A surface that mixes aromatic and aliphatic side chains with charged and polar ones poses an awkward problem: a binder has to cover the greasy parts without stripping water from polar groups and leaving them unpaired. The largely helical site on PRTRC system protein C was such a surface, and the binder was an antibody Fv.

Target sequence: MPATIYSIIKEFYAEIHGHPVKARIISPIQDENTFTFQVSSYFKKNSDSEANVPASTFTSYANAERHLFGYLEAFQNTIDLGGDVAPGVNF

Starting Fv: VH: QVQLVQSGAEVKKPGASVKVSCKAFGYDITFYILHWVRQAPGQGLEWVGWIYPEYDLTNYAQKFQGRVTMTRDTSISTAYMELSRLRSDDTAVYYCARQIYTFSGSRYLDYWGQGTMVTVSS VL: DIQMTQSPSSVSASVGDRVTIACRASQSISKYLNWYQQRPGKAPQLLIYAASTLQSGVPSRFSGSGSGTDFTLTINSLQPEDFATYYCQQFYKVESTFGGGTKLEIK

This is the structural model for those sequences.
């Protein structure tokens, strides 16, 4: 299978209650209208819940960035309310 | 233009429930926290809670825990607040308001609905 | 949990006056304090966020200051449309509370 090559458009680093969360927005080189955000961690409402895995692919950079920031806000709010961290995308 | 339009005034008896709606125009309600704030006649603003529609996250003021439920139907761009076991001191105007979050950590309510009067009387 | 105390509860002033409204938090909230204006019969409107940042479209006669527990809203050269009730709001974490309000009346 041929490799899928992505451009890394922008990287972010967040610190959420001491948890380091890496984030980035990527776009496949063959499709300039597709933007995906990735996060190194997901959040969970509690230790018994499944991780909240975001819908992370959009047709514009602006939407991908806005939704990434929305996810990070939800992340911070959940941890503030006693939630947990789960593994995200490894990068 | 961003606009929040709420359902009409309600008159309820003590012990009943009320469900107020807040319909959003001009933005995608899914990805913004929405607050509910009430104001009894002649009194100040009182925070009731918020909902984050995309992740169905809620947080309620302690005073309302167990009596308030915030929900949404993103297909019609509408959020709801339901308050149960109504008492006369729940008589108030109920507002919905959209939260903005800056990554410097600031949170504020930039657009407000017109308010919904809920009157609880016997 | 975080109580907000506004003072005064009301103030009477004339057009052209300078007015200062105070808000005190029961514990440090850093800069995470907002100010809202509410005219009679209307929903509140945001004036200031992050203690001192004016919302777009708000006249420059409004200013905010403070950090930690003590905050002020100042209105320079009052205009007729400024006679309203003003609320501070702390938004330090996931919970929020409002101050009791300050009613600004024409003298």
């Amino acid at each position: 299978m041929p490799a899928t090559i992505y451009s890394i458009i922008k990287e972010f680093y967040a610190e959420i209650h001491g948890h380091p969360v890496k984030a980035r927005i990527i776009s496949p080189i063959q499709d300039e209208n597709t933007f995906t955000f990735q996060v190194s961690s997901y959040f969970k409402k509690n230790s018994d819940s499944e991780a909240n895995v975001p819908a992370s692919t959009f047709t514009s950079y602006a939407n991908a960035e806005r939704h990434l920031f929305g996810y990070l806000e939800a992340f911070q709010n959940t941890i503030d309310l006693g939630g947990d961290v789960a593994p995200g995308v490894n990068f | 233009q961003v606009q929040l339009v709420q359902s009409g005034a309600e008159v309820k008896k003590p012990g009943a429930s009320v469900k107020v709606s807040c319909k959003a125009f001009g933005y995608d309600i899914t990805f913004y926290i929405l607050h509910w704030v009430r104001q009894a006649p002649g009194q100040g603003l009182e925070w009731v809670g918020w909902i984050y529609p995309e992740y169905d996250l809620t947080n309620y003021a302690q005073k309302f825990q167990g009596r308030v439920t915030m929900t949404r139907d993103t297909s019609i761009s509408t959020a709801y607040m339901e308050l149960s076991r109504l008492r006369s001191d729940d008589t108030a105007v109920y507002y919905c308001a959209r939260q903005i979050y800056t990554f410097s950590g600031s949170r504020y309510l930039d657009y407000w609905g017109q308010g919904t009067m809920v009157t609880v009387s016997s | 949990d975080i109580q907000m105390t506004q003072s005064p509860s009301s103030v009477s002033a004339s057009v052209g006056d300078r007015v200062t409204i105070a808000c005190r938090a029961s514990q440090s909230i850093s800069k995470y304090l907002n100010w809202y204006q509410q005219r009679p019969g209307k929903a509140p409107q945001l004036l200031i966020y992050a203690a001192s940042t004016l919302q777009s479209g708000v006249p420059s006669r409004f200013s905010g200051s403070g950090s930690g527990t003590d905050f002020t809203l100042t209105i320079n050269s009052l205009q007729p449309e400024d006679f309203a009730t003003y609320y501070c709001q702390q938004f330090y974490k996931v919970e929020s509370t409002f101050g009791g309000g300050t009613k600004l009346e024409i003298k």

Residues are numbered sequentially along each chain, not by an antibody convention. All structures and shifts in binding described here were computed, and none was measured. The starting Fv, the first incumbent, could not be placed on the target with confidence.

## Trial 1: Heavy 57 and 103

Heavy L57F+F103Y gave a predicted loss. The first change put an aromatic ring in place of a branched side chain in CDR-H2, and the second added a hydroxyl to a ring in CDR-H3. Neither the incumbent nor the variant had a reliable pose, so no contact could account for the loss.

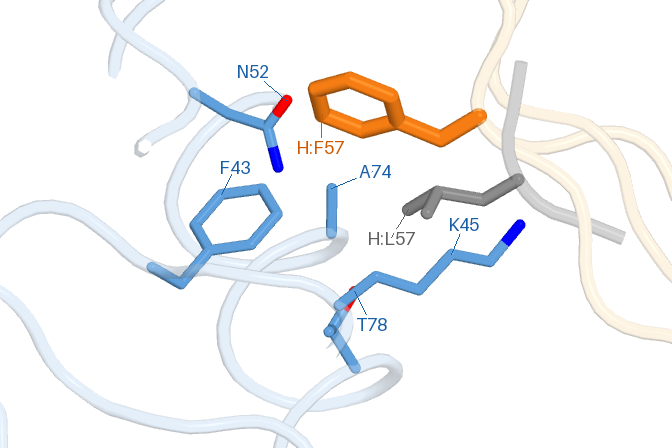
Heavy L57F is shown with target Phe43, Asn52 and Ala74, the old side chain in gray, the new one in orange and target residues in blue. The close-ups each come from a single predicted structure, whose polar contacts are dashed; the discussion ignores those that don't recur across predictions.

## Trial 2: Heavy 56, 57 and 107

The predicted effect of heavy D56Q+L57Y+R107T was negative. It removed an acid from CDR-H2 and a base from CDR-H3, and placed a phenol at position 57. Neutral groups are generally cheaper to bury than charges, but the placement stayed too uncertain to say what was buried.

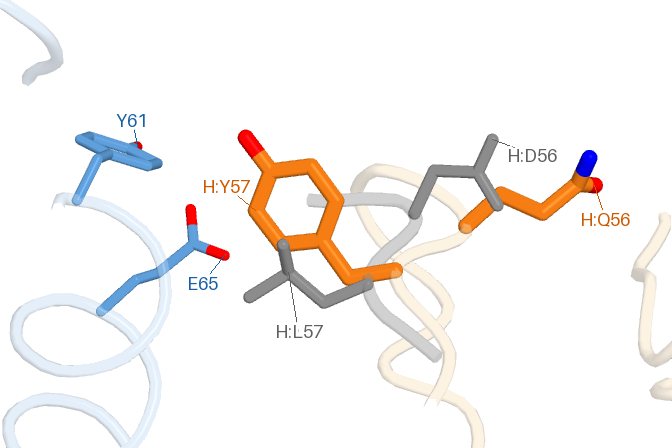
Heavy L57Y and D56Q appear with target Tyr61 and Glu65, the old binder overlaid on the new pose.

## Trial 3: Heavy 31, 52 and 107

Heavy F31I+Y52S+R107Y was predicted to bind worse than the start. CDR-H1 and CDR-H2 each gave up a ring, while CDR-H3 gained one at the cost of its arginine. The lost aromatic surface may have mattered, although no dependable complex supported that reading.

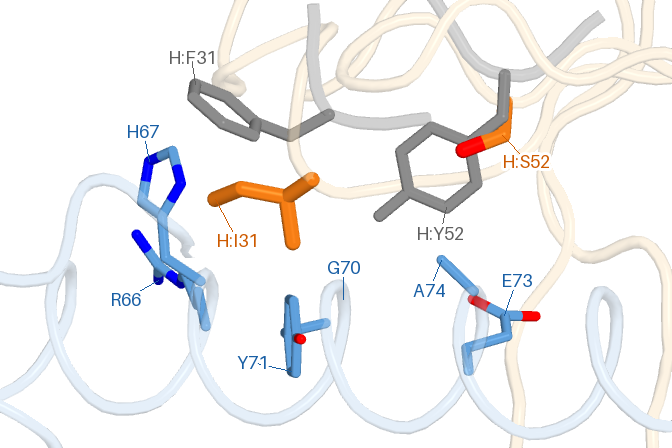
Heavy F31I and Y52S are drawn with target Arg66, His67, Gly70 and Tyr71.

## Trial 4: Heavy 55 and 101

Heavy Y55F+Y101F produced a predicted loss. Both positions, in CDR-H2 and CDR-H3 respectively, kept their rings and shed their hydroxyls. That made them less polar with little alteration in shape, but the Fv still lacked a well-defined position on the target.

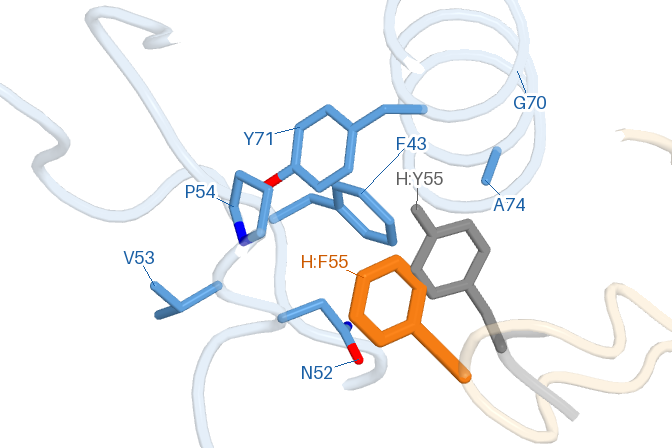
Heavy Y55F is shown with target Phe43, Val53, Pro54 and Tyr71.

## Trial 5: Heavy 33 and 103

Heavy I33L+F103Y was expected to reduce affinity. Leucine moved the branch point of a CDR-H1 side chain without altering its volume, and tyrosine made CDR-H3 more polar. Heavy Tyr103 had now appeared in two losing variants, but never alone or with interpretable contacts.

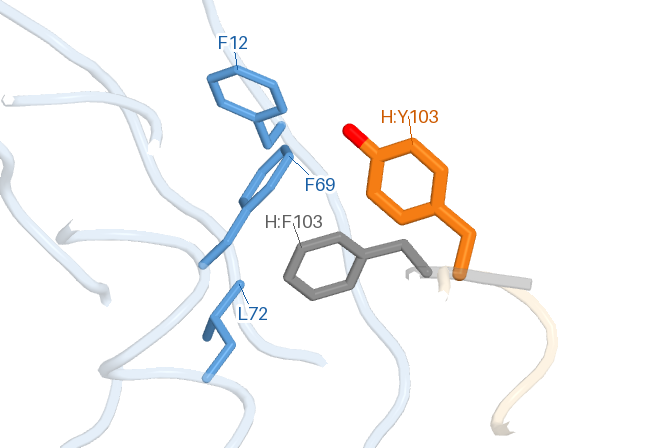
Heavy F103Y appears with target Phe12, Phe69 and Leu72.

## Trial 6: Heavy 50, 58 and 99

For heavy W50S+T58Y+Q99H, the predicted effect was negative. CDR-H2 lost a large indole and gained a phenol further along, and an imidazole replaced a flexible amide at the base of CDR-H3. With the docking unresolved, the cost could not be traced to any one of them.

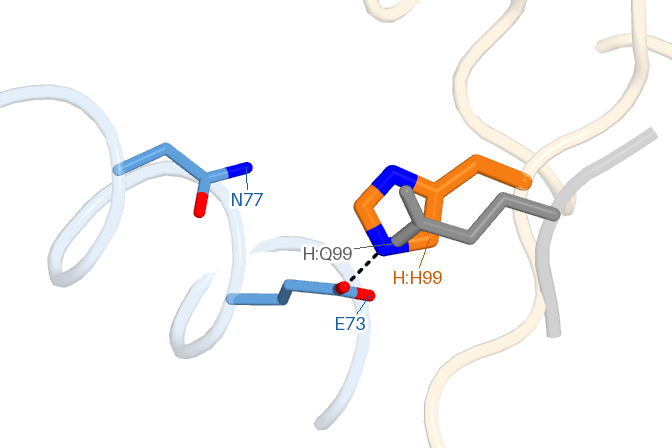
Heavy Q99H is drawn with target Glu73 and Asn77.

## Trial 7: Heavy 31 and 101

The variant carrying heavy F31H+Y101W was predicted to bind worse. It offered a smaller, more polar ring in CDR-H1 and a bulkier one in CDR-H3. No trustworthy interface emerged to show how either ring fitted.

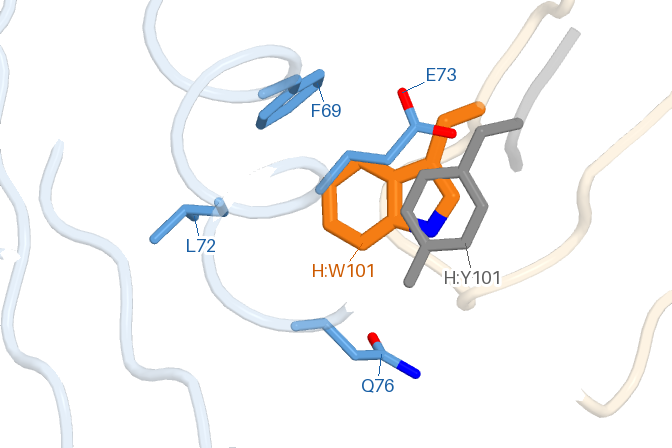
Heavy Y101W is shown with target Phe69, Leu72, Glu73 and Gln76.

## Trial 8: Heavy 31 and 103

Heavy F31L+F103R brought a predicted loss. Phenylalanines gave way to an aliphatic side chain in CDR-H1 and a long cation in CDR-H3. Arginine can pair with a surface acid, but the model was too unsure of the pose to establish such a partner.

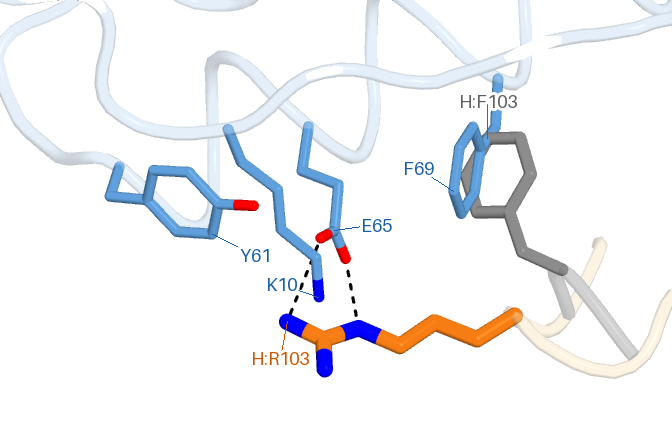
Heavy F103R appears with target Lys10, Tyr61, Glu65 and Phe69, the old binder overlaid on the new pose.

## Trial 9: Heavy 99 and 101

Together, heavy Q99N+Y101L were expected to reduce affinity. Within CDR-H3, the amide at position 99 became one methylene shorter, and position 101 became aliphatic. The orientation of the Fv remained doubtful, leaving no structural explanation.

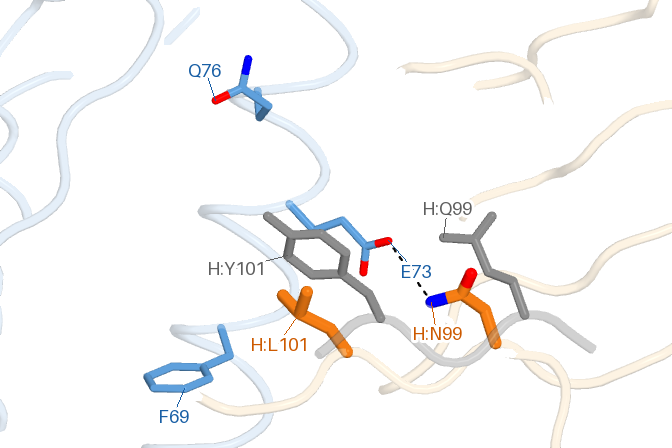
Heavy Y101L and Q99N are drawn with target Phe69, Glu73 and Gln76.

## Trial 10: Heavy 32 and 107

Heavy Y32N+R107Y had a negative predicted effect. A small amide replaced a CDR-H1 ring, and a ring replaced the CDR-H3 cation, again without a credible pose. Every variant lacking heavy Arg107 had lost, which suggested some value in that residue, although each carried other changes.

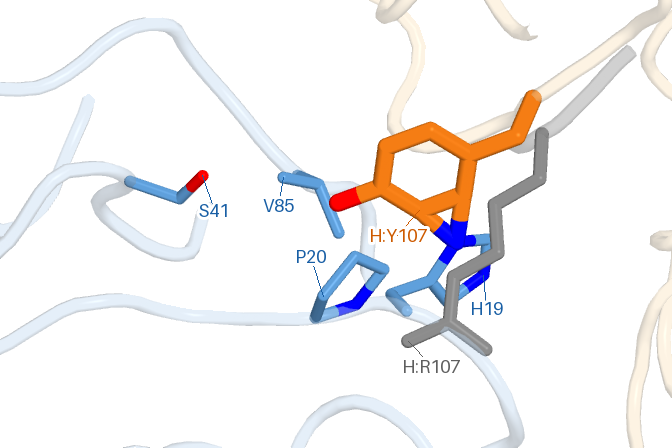
Heavy R107Y is shown with target His19, Pro20, Ser41 and Val85, the old binder overlaid on the new pose.

## Trial 11: Heavy 31, 59 and 103

With heavy F31Y+N59Y+F103I, the Fv was predicted to bind worse. Tyrosines entered CDR-H1 and CDR-H2, and a beta-branched side chain replaced a CDR-H3 ring. There were no reliable contacts to interpret, and the starting sequence remained the incumbent.

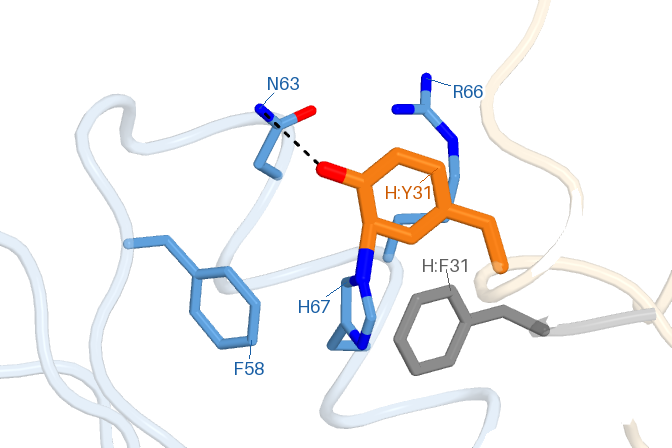
Heavy F31Y appears with target Phe58, Asn63, Arg66 and His67.

## Trial 12: Heavy 55, 99 and 101

Heavy Y55F+Q99N+Y101F gave a large predicted gain, and all three changes were carried forward. The previously unplaced Fv now had a defined pose. Heavy Phe55 lay against target Phe43, Asn52, Val53, Pro54 and Tyr71, a mostly nonpolar patch well suited to a phenyl ring. Heavy Phe101 rested on target Phe69, Leu72 and Glu73, while heavy Asn99 hydrogen-bonded to that same glutamate.

The two phenylalanines alone had lost in trial 4, so Q99N made the difference in this background. Yet it had lost in trial 9 beside heavy Tyr55 and Leu101. The likely reading was cooperative: the shorter amide helped when one or both phenyl rings were also present to seat the loops.

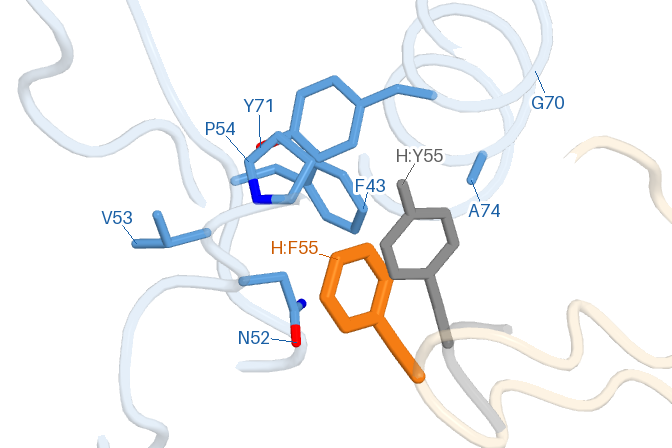
Heavy Y55F is drawn with target Phe43, Asn52, Val53, Pro54 and Tyr71.

## Trial 13: Heavy 55 and 59

Heavy F55V+N59V caused a large predicted loss against the new incumbent. Heavy Phe55 had covered the patch around target Phe43 and Tyr71, and heavy Asn59 had touched target Leu81. With valines at both CDR-H2 positions, the pose was no longer dependable. Valine is hydrophobic but probably too short to span that patch, though the change at 59 may have shared the blame.

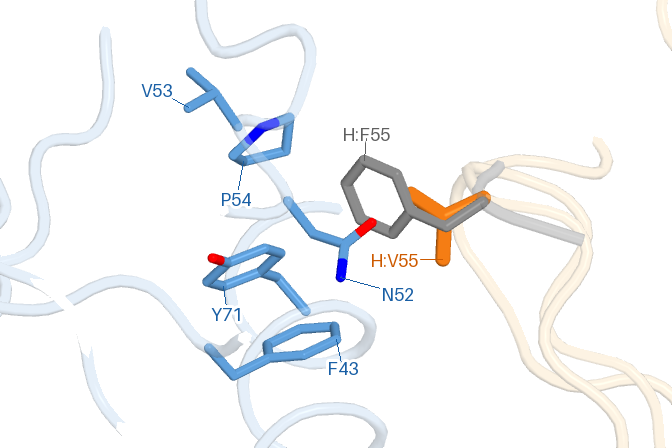
Heavy F55V is shown with target Phe43, Asn52, Val53, Pro54 and Tyr71.

## Trial 14: Heavy 103 and light 53

The predicted effect of heavy F103E + light T53K was positive, and the variant became the incumbent. Heavy Phe103 had leaned on target Phe69. Glutamate kept that contact and added a salt bridge to target Lys10, although it also approached the like charge of target Glu65.

Light position 53, in CDR-L2, made no persistent target contact as either threonine or lysine. The salt bridge was thus the more visible explanation, but the two changes were not tested separately.

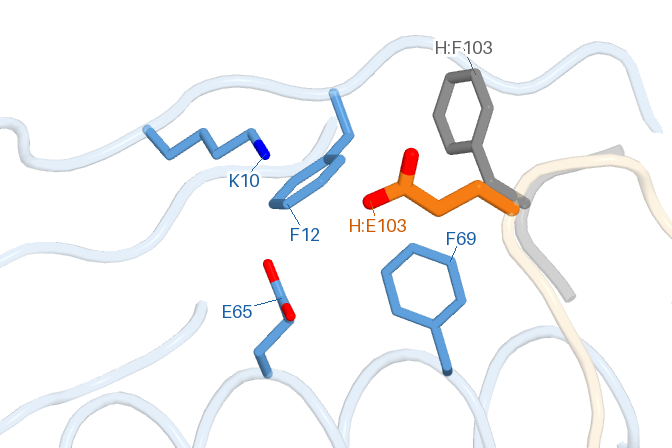
Heavy F103E appears with target Lys10, Phe12, Glu65 and Phe69.

## Trial 15: Heavy 103 and light 92

Heavy E103F + light Y92S was predicted to bind worse and was not kept. The restored ring met target Phe12 and Phe69, but the salt bridge to target Lys10 was gone. Light position 92, in CDR-L3, had no lasting contact before or after.

Elsewhere, heavy Trp50 lost touch with target Leu81, and heavy Phe101 with target Leu72. Removing the light-chain ring may have loosened support for neighbouring loops, so the loss could not be assigned simply to position 103.

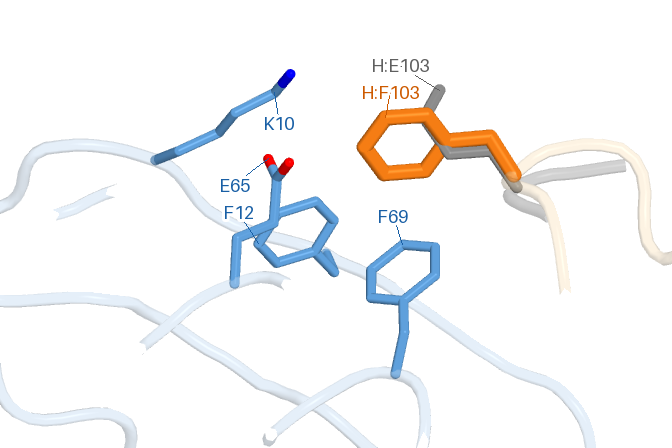
Heavy E103F is drawn with target Lys10, Phe12, Glu65 and Phe69.

## Trial 16: Heavy 103 and light 30

Heavy E103F + light S30K was expected to reduce affinity sharply, and the incumbent stood. The variant gave up the glutamate that had paired with target Lys10 and added a cation in CDR-L1, where light Ser30 had not consistently touched the target. The model could no longer settle on a pose. Both changes made the Fv more positive, but the contacts did not explain so large a loss.

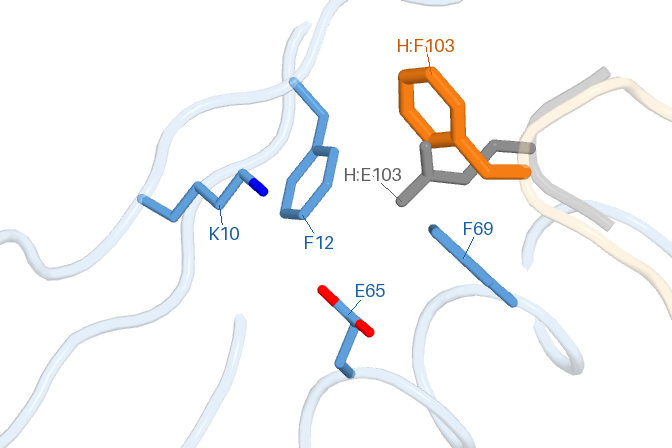
Heavy E103F is shown with target Lys10, Phe12, Glu65 and Phe69.

## Trial 17: Heavy 54 and 55

Heavy E54Y+F55G had a strongly negative predicted effect and was discarded. In the incumbent, heavy Glu54 hydrogen-bonded to target His67 and the backbone of target Ala55, beside the nonpolar contacts of heavy Phe55. The variant had no reliable placement.

Tyrosine could hardly reproduce the geometry of a carboxylate, while glycine removed the neighbouring ring and would have made CDR-H2 more flexible. Either might have sufficed. As in trial 13, losing heavy Phe55 coincided with losing the pose.

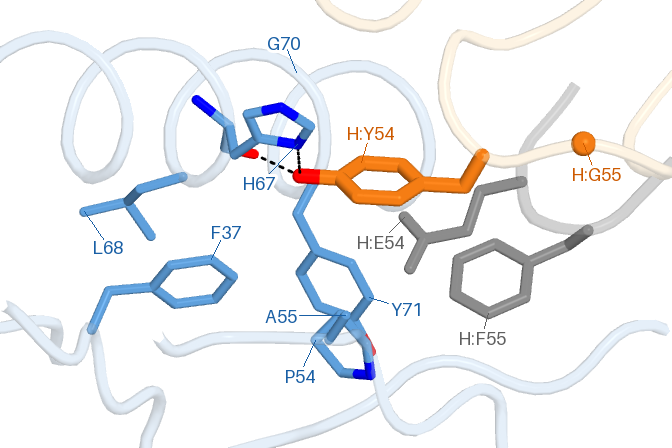
Heavy E54Y and F55G appear with target Pro54, Ala55, His67 and Tyr71.

## Trial 18: Heavy 33 and 103

Heavy I33A+E103F yielded a predicted gain, and both changes were kept. In CDR-H1, heavy Ile33 had pressed against target Glu73, whereas alanine made no sustained contact. Heavy Phe103 exchanged the salt bridge to target Lys10, and the nearness to target Glu65, for aromatic packing with target Phe12 as well as Phe69. Heavy Tyr52 also gained a hydrogen bond to the backbone of target Gly70.

Since E103F had lost with two other partners, I33A was a plausible contributor, perhaps by letting the target helix sit closer. It was never tested alone, however, and those earlier partners may themselves have been harmful.

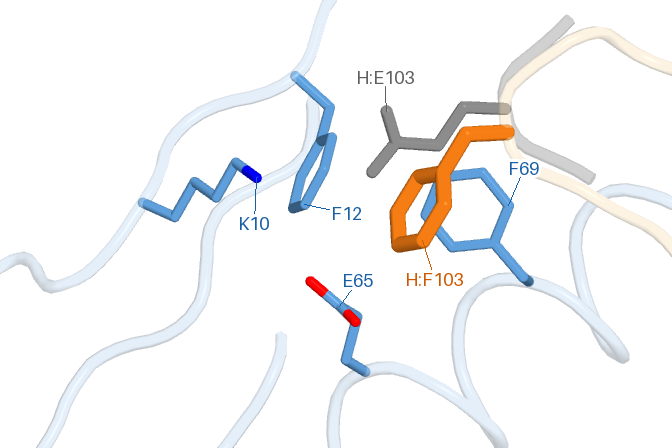
Heavy E103F is drawn with target Lys10, Phe12, Glu65 and Phe69.

## What the predictions favored

The best design came from trial 18 and was predicted to bind far better than the start, with a confidently modelled interface. It carried heavy I33A+Y55F+Q99N+Y101F and light T53K, with heavy position 103 back at its original phenylalanine.

Final Fv: VH: QVQLVQSGAEVKKPGASVKVSCKAFGYDITFYALHWVRQAPGQGLEWVGWIYPEFDLTNYAQKFQGRVTMTRDTSISTAYMELSRLRSDDTAVYYCARNIFTFSGSRYLDYWGQGTMVTVSS VL: DIQMTQSPSSVSASVGDRVTIACRASQSISKYLNWYQQRPGKAPQLLIYAASKLQSGVPSRFSGSGSGTDFTLTINSLQPEDFATYYCQQFYKVESTFGGGTKLEIK

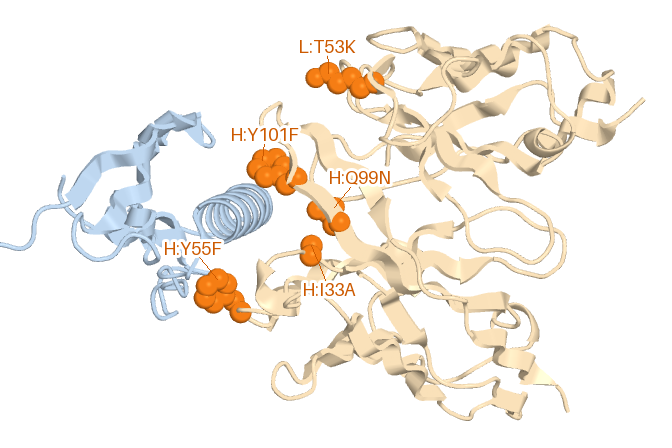
The whole final complex is shown with the target in pale blue, the binder in pale orange and side chains that differ from the start as orange spheres.

The predictions favored an interface built mainly from heavy-chain rings. Heavy Phe55 covered the patch around target Phe43, Pro54 and Tyr71, with heavy Leu57 also reaching target Phe43. Heavy Phe101 now lay against target Glu73 and Gln76, its backbone hydrogen-bonded to target Arg66. Heavy Phe31 and Tyr32 also met that arginine, the former extending to target Phe58, Asn63 and His67. Further along the helix, heavy Trp50, heavy Asn59 and light Val94 gathered around target Leu81.

Among those rings, the favored design gave the target's polar groups partners. It offered a short amide at heavy 99 and an arginine at heavy 107 for target Glu73, a carboxylate at heavy 54 for target His67 and the Ala55 backbone, and a tyrosine at heavy 52 for the backbone of target Gly70 and Tyr71. A small side chain at heavy 33 fitted this arrangement. Heavy 103 depended on context, accepting glutamate toward target Lys10 or phenylalanine toward target Phe12 and Phe69.

The predictions argued against shrinking heavy Phe55 along with replacing heavy Glu54 or Asn59, and against light S30K or Y92S in company with heavy E103F. Above all, they favored phenyl rings at heavy 55 and 101 together with asparagine at heavy 99, a combination that supplied nonpolar cover and a partner for the target's acid at once.